Side-chain swaps in a minibinder against a 3'-5' exonuclease

The target is a 3'-5' exonuclease from Bacilli.

Target sequence: MLNYLENNTVKGPNGSFYLGEKMENLQTYIAFDLEFNTVKDKSHLIQLSAVKYEDHKEIAHFDTYVYTAVPLQSFINGLTGITADKLASAPKVDKVIKDFRDFVAETPLVGYNSQKSDLPILAENGLDLVNQYRIDLYDEVFERRSSDLNGIANLKLTSVAAFLGISGKGHDSLEDARMTARVYEAFLELDDNKQLLNQQEKVTGDNPFAALGNFFE

Starting binder sequence: MTNREVLEIFKEVWELMRKKGASERLEDRFYALLSQFLYYLKSGEEPSPAFVRALKSLLEKVKSQ

All structures and binding effects described here are computed predictions, not laboratory measurements.

Applied to the starting design, A50I in helix 3 is predicted to disfavor binding strongly. The binder's A50 rests against target F163, whereas the isoleucine variant cannot be placed reliably on the target. A bulky, branched side chain may not fit beside that ring. The starting design remains the incumbent.

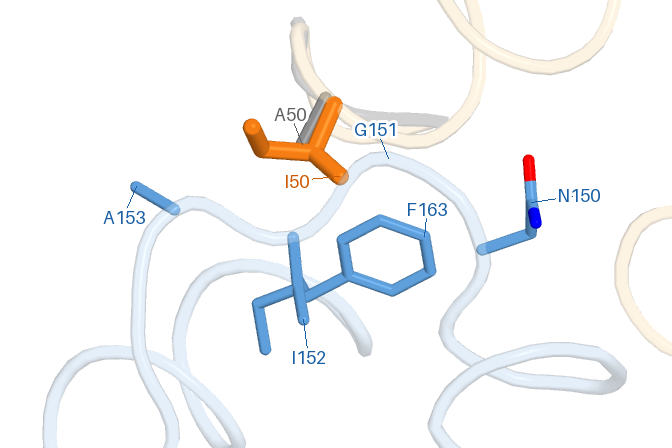
A50I laid onto the earlier pose near target N150 and F163, with the old side chain gray, the new one orange and target residues blue. Each close-up shows one of several predicted models, with close polar atoms joined by dashes; the text follows the consensus of the predictions, so the two can differ.

The next round tests S35A in helix 2, and predicted affinity is higher than the incumbent's. The alanine keeps the backbone hydrogen bond to target N193 and the contact with K194, and now also sits against N193, although binder R29 eases away from target N150. A methyl group seems to suit this spot better than a hydroxyl-bearing side chain. S35A is carried forward.

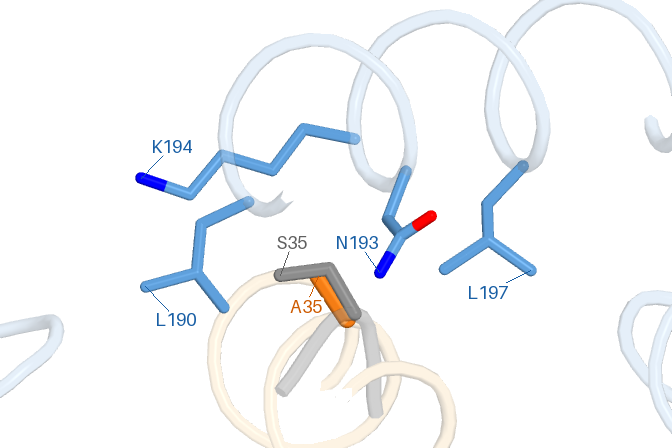
S35A beside target L190, N193, K194 and L197.

Modelled binding after the paired swaps R4I and Y31K is stronger. In binder helix 1, I4 touches target F216 as the arginine did, but without a charge. In helix 2, Y31 hydrogen-bonds to target E201 and lies against P208, while K31 trades these contacts for a salt bridge with E201. Either change could account for the gain, and both are kept.

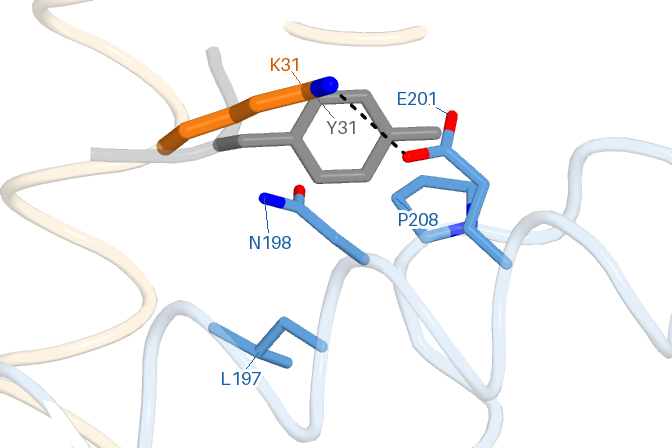
Y31K with target L197, N198, E201 and P208.

Grafting Q36K onto the incumbent is expected to loosen its grip on the target. This helix 2 position contacts target L190 with either side chain, and the lysine adds a hydrogen bond to the backbone of target D148. The contacts therefore do not explain the decline. Q36 stays.

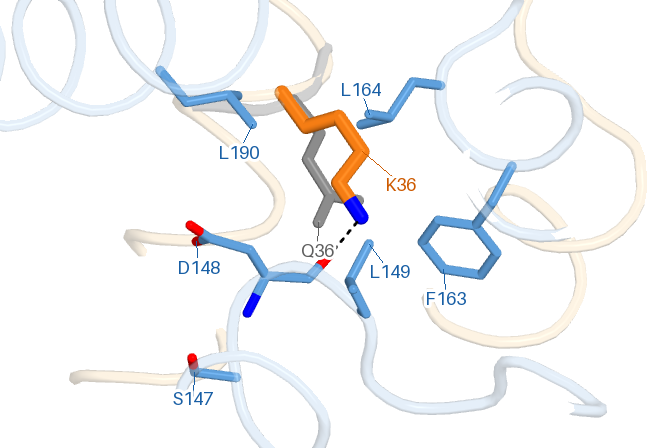
Q36K among target D148, F163, L164 and L190.

When R29L is applied in helix 2, binding should weaken, according to the prediction. The arginine only grazes target N150, while the leucine lies closer, and binder Y39 gains a hydrogen bond to the backbone of target L164. Leucine may be a poor neighbor for the polar amide of N150, though the contacts show no clear loss. The swap is dropped.

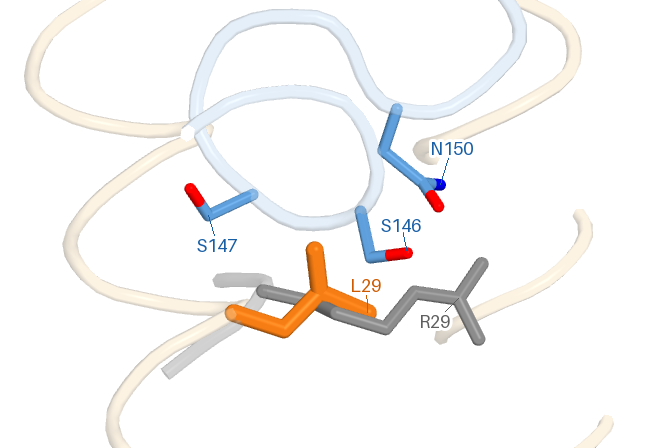
R29L near target S146, S147 and N150.

Applied together, N3Q and K31I are predicted to disfavor binding heavily. Binder position 3 stays against target F216. I31, however, loses the salt bridge to target E201 and merely brushes K194, L197 and N198, while binder L38 parts from target L197. The lost charge pair is the likelier cause, but the swaps are not tested separately. Neither is kept.

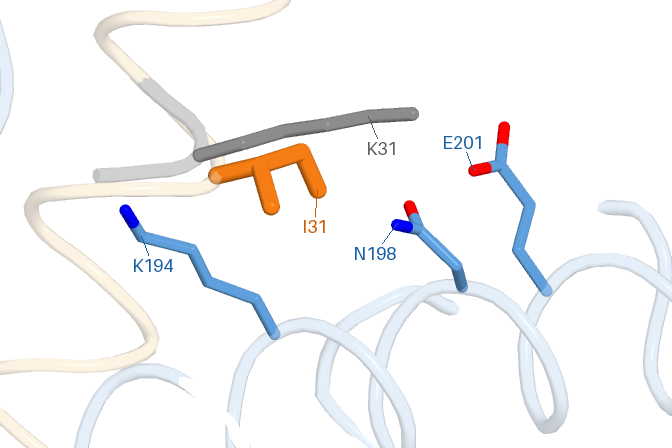
K31I facing target K194, N198 and E201.

The Y39S variant's computed affinity is higher than the incumbent's. On binder helix 2, the tyrosine lies across target A186, E189 and L190, whereas the serine hydrogen-bonds to E189 and N193. Binder R29 also gains a hydrogen bond to target N150, as binder Y40 loses one to the backbone of target F163. A short hydroxyl side chain plausibly matches the polar groups here better than a large ring. This variant becomes the incumbent.

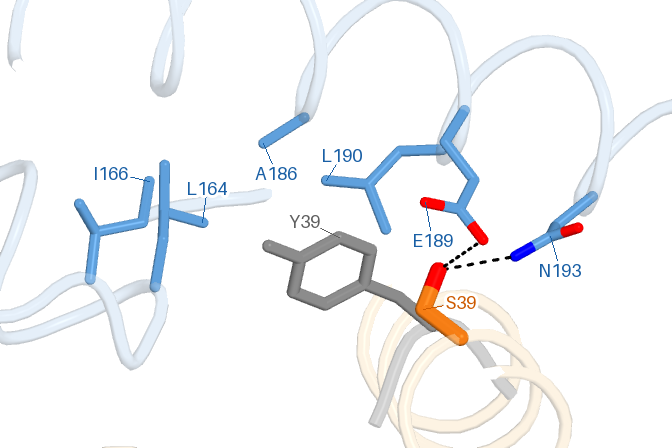
Y39S with target A186, E189, L190 and N193.

Predicted binding after A35H is much weaker. The binder's A35 nestles against target N193 and K194, and with histidine no dependable bound arrangement emerges. Given the earlier gain from serine to alanine, the helices probably approach too closely here to admit a ring. A35 is retained.

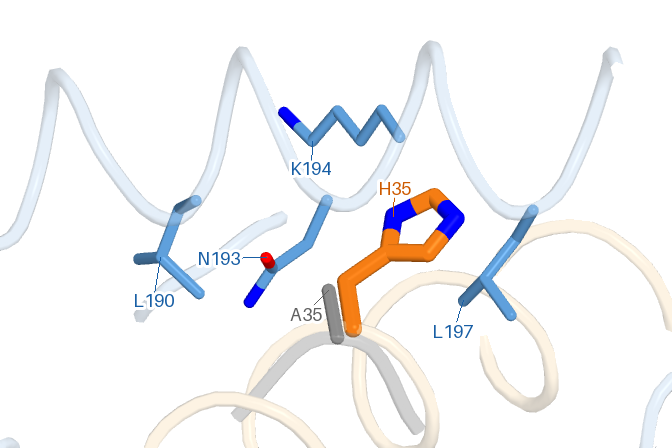
A35H beside target L190, N193, K194 and L197.

Grafting L7A and A32K onto the incumbent greatly loosens its modelled grip. L7 in binder helix 1 touches target F209 and F216, and A32 in helix 2 touches target D148; the variant's placement is too uncertain to assign contacts. Alanine may leave the aromatic rings poorly covered, or lysine may be too large despite the nearby acid. Both swaps are discarded.

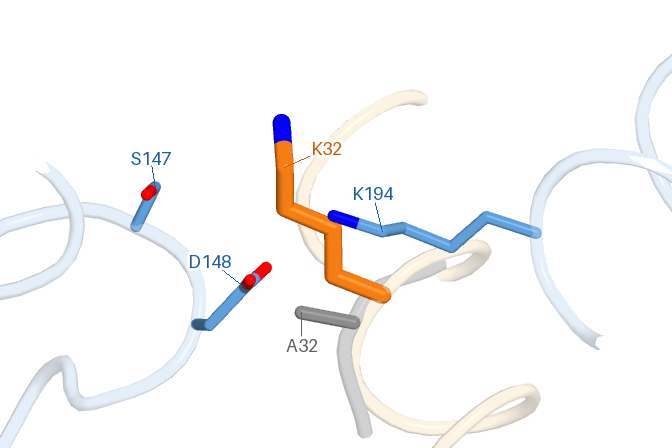
A32K near target S147, D148 and K194.

When A50S is applied, binding is expected to persist essentially unchanged. The alanine's contact with target F163 gives way to a glancing approach to A162 and F163. Binder Q36 and Y40 pick up contacts around target F163 and L164, while Q36 leaves target D148 and L190 and binder S39 loses its bond to target E189. Set beside A50I, this suggests that size matters more than polarity here. The incumbent keeps A50.

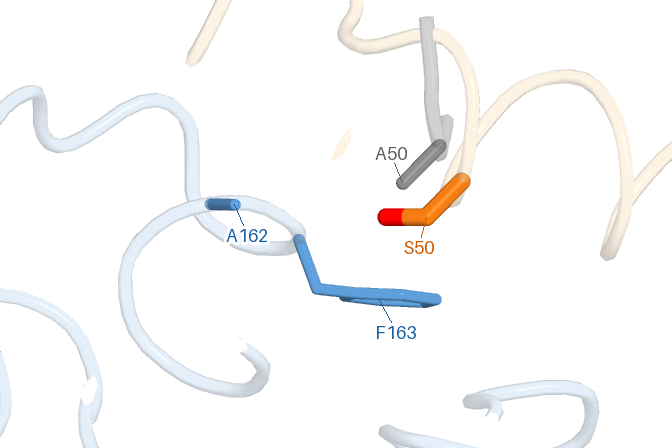
A50S next to target A162 and F163.

Applied to the incumbent, N3L with A35N sharply disfavors predicted binding. Binder N3 lies against target F216 and binder A35 against target N193 and K194, but the variant finds no reliable position. Crowding at position 35 would agree with the histidine result, although N3L may contribute. The incumbent stands.

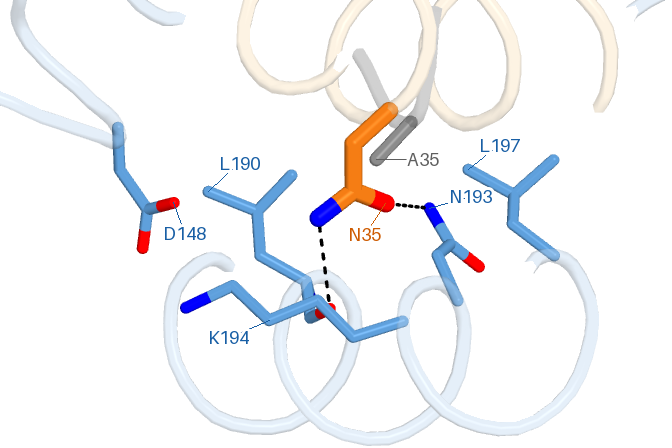
A35N among target D148, L190, N193 and K194.

For the variant carrying R25K and L41Y, both in helix 2, computed affinity is far lower. R25 skims target N150, and K25 has no lasting contact. L41 meets target L212, F215 and F216, but Y41 misses F216, and so now do binder N3 and I4. The larger, more polar tyrosine may disturb this hydrophobic cluster, though its effect is not isolated. Neither swap is adopted.

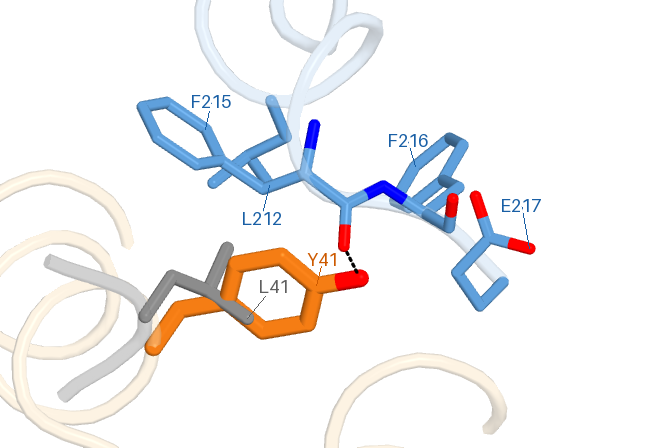
L41Y with target L212, F215 and F216.

Modelled binding after L34M is about the same. From binder helix 2, the methionine retains the leucine's contacts with target L197, F209 and L212, but not P208. Binder K31 and L38 gain contacts with target L197 and L212, respectively. The site appears to accept either similarly sized hydrophobic residue, and L34 stays.

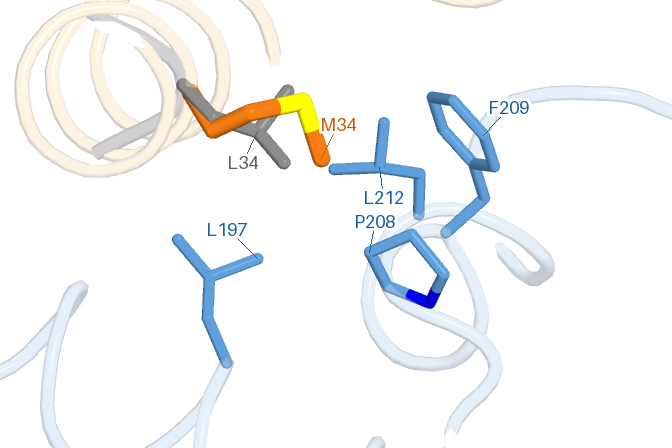
L34M among target L197, P208, F209 and L212.

Grafting F10L and A54Q onto the incumbent improves its predicted grip. L10 in binder helix 1 preserves the contact with target F209. In helix 3, A54 scarcely reaches target N150 and F163, while the longer Q54 settles against F163. The hydrogen bond to target N150 passes from binder R29 to R25, and binder L38 gains target L212 as L34 loses it and L197. The added reach may help, but the credit cannot be divided. Both swaps are kept.

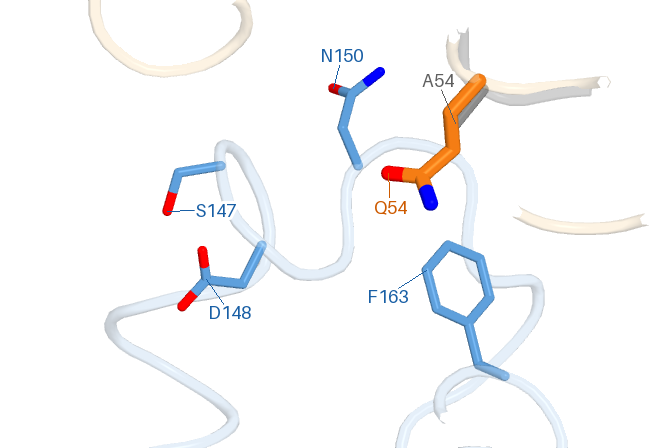
A54Q near target D148, N150 and F163.

When Q36H and L38S are applied in helix 2, binding is predicted to weaken greatly. H36 keeps target L190 and adds L164, but lacks the glutamine's hydrogen bond to the D148 backbone. S38 still touches target N193 and F215 but gives up L197 and L212. The binder shifts, its N3 and I4 leave target F216, and its R25 loses the bond to target N150. Removing the leucine's hydrophobic bulk is a plausible cause, though H36 may share responsibility. Both swaps are rejected.

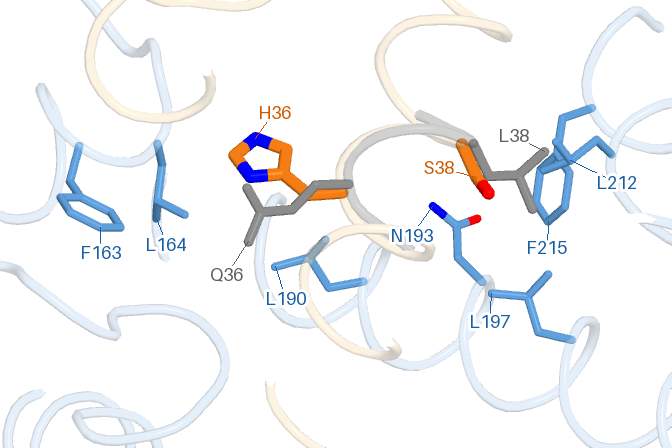
L38S and Q36H with target L164, L190, N193, L197, L212 and F215.

The best design overall carries R4I, F10L, Y31K, S35A, Y39S and A54Q. It is predicted to bind far better than the start, with a confidently modelled interface.

Final binder sequence: MTNIEVLEILKEVWELMRKKGASERLEDRFKALLAQFLSYLKSGEEPSPAFVRQLKSLLEKVKSQ

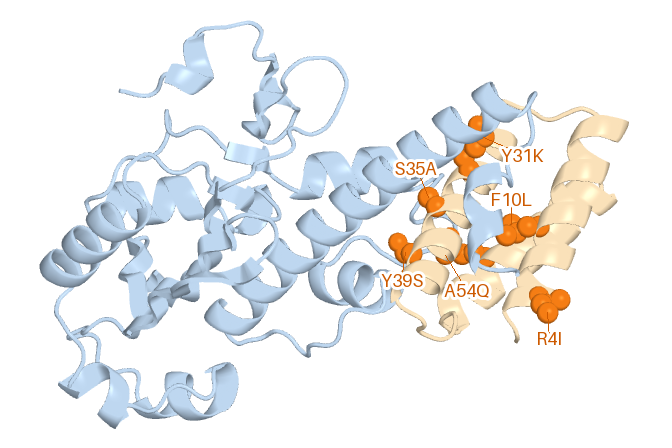
The final complex, with the target pale blue, the binder pale orange and side chains that differ from the start as orange spheres.

The predictions favor a binder that covers target P208, F209, L212, F215 and F216 with a largely hydrophobic face. Binder I4, L7, L10 and W14 supply it from helix 1, and F30, L34, F37, L38 and L41 from helix 2, with methionine tolerated at 34. Along the target helix spanning E189 to E201, the favored binder has alanine at 35, a small hydrogen-bonding serine at 39, and lysines at 31 and 42 reaching target E201 and N193, respectively. Near target D148 and F163, it has glutamines at 36 and 54 and a small residue at 50.

Single swaps argue against bulk at binder positions 35 and 50, lysine at 36 and leucine at 29. Paired swaps argue, less conclusively, against shrinking L7 or L38, placing lysine at 32 or tyrosine at 41, and removing the positive charge at 31.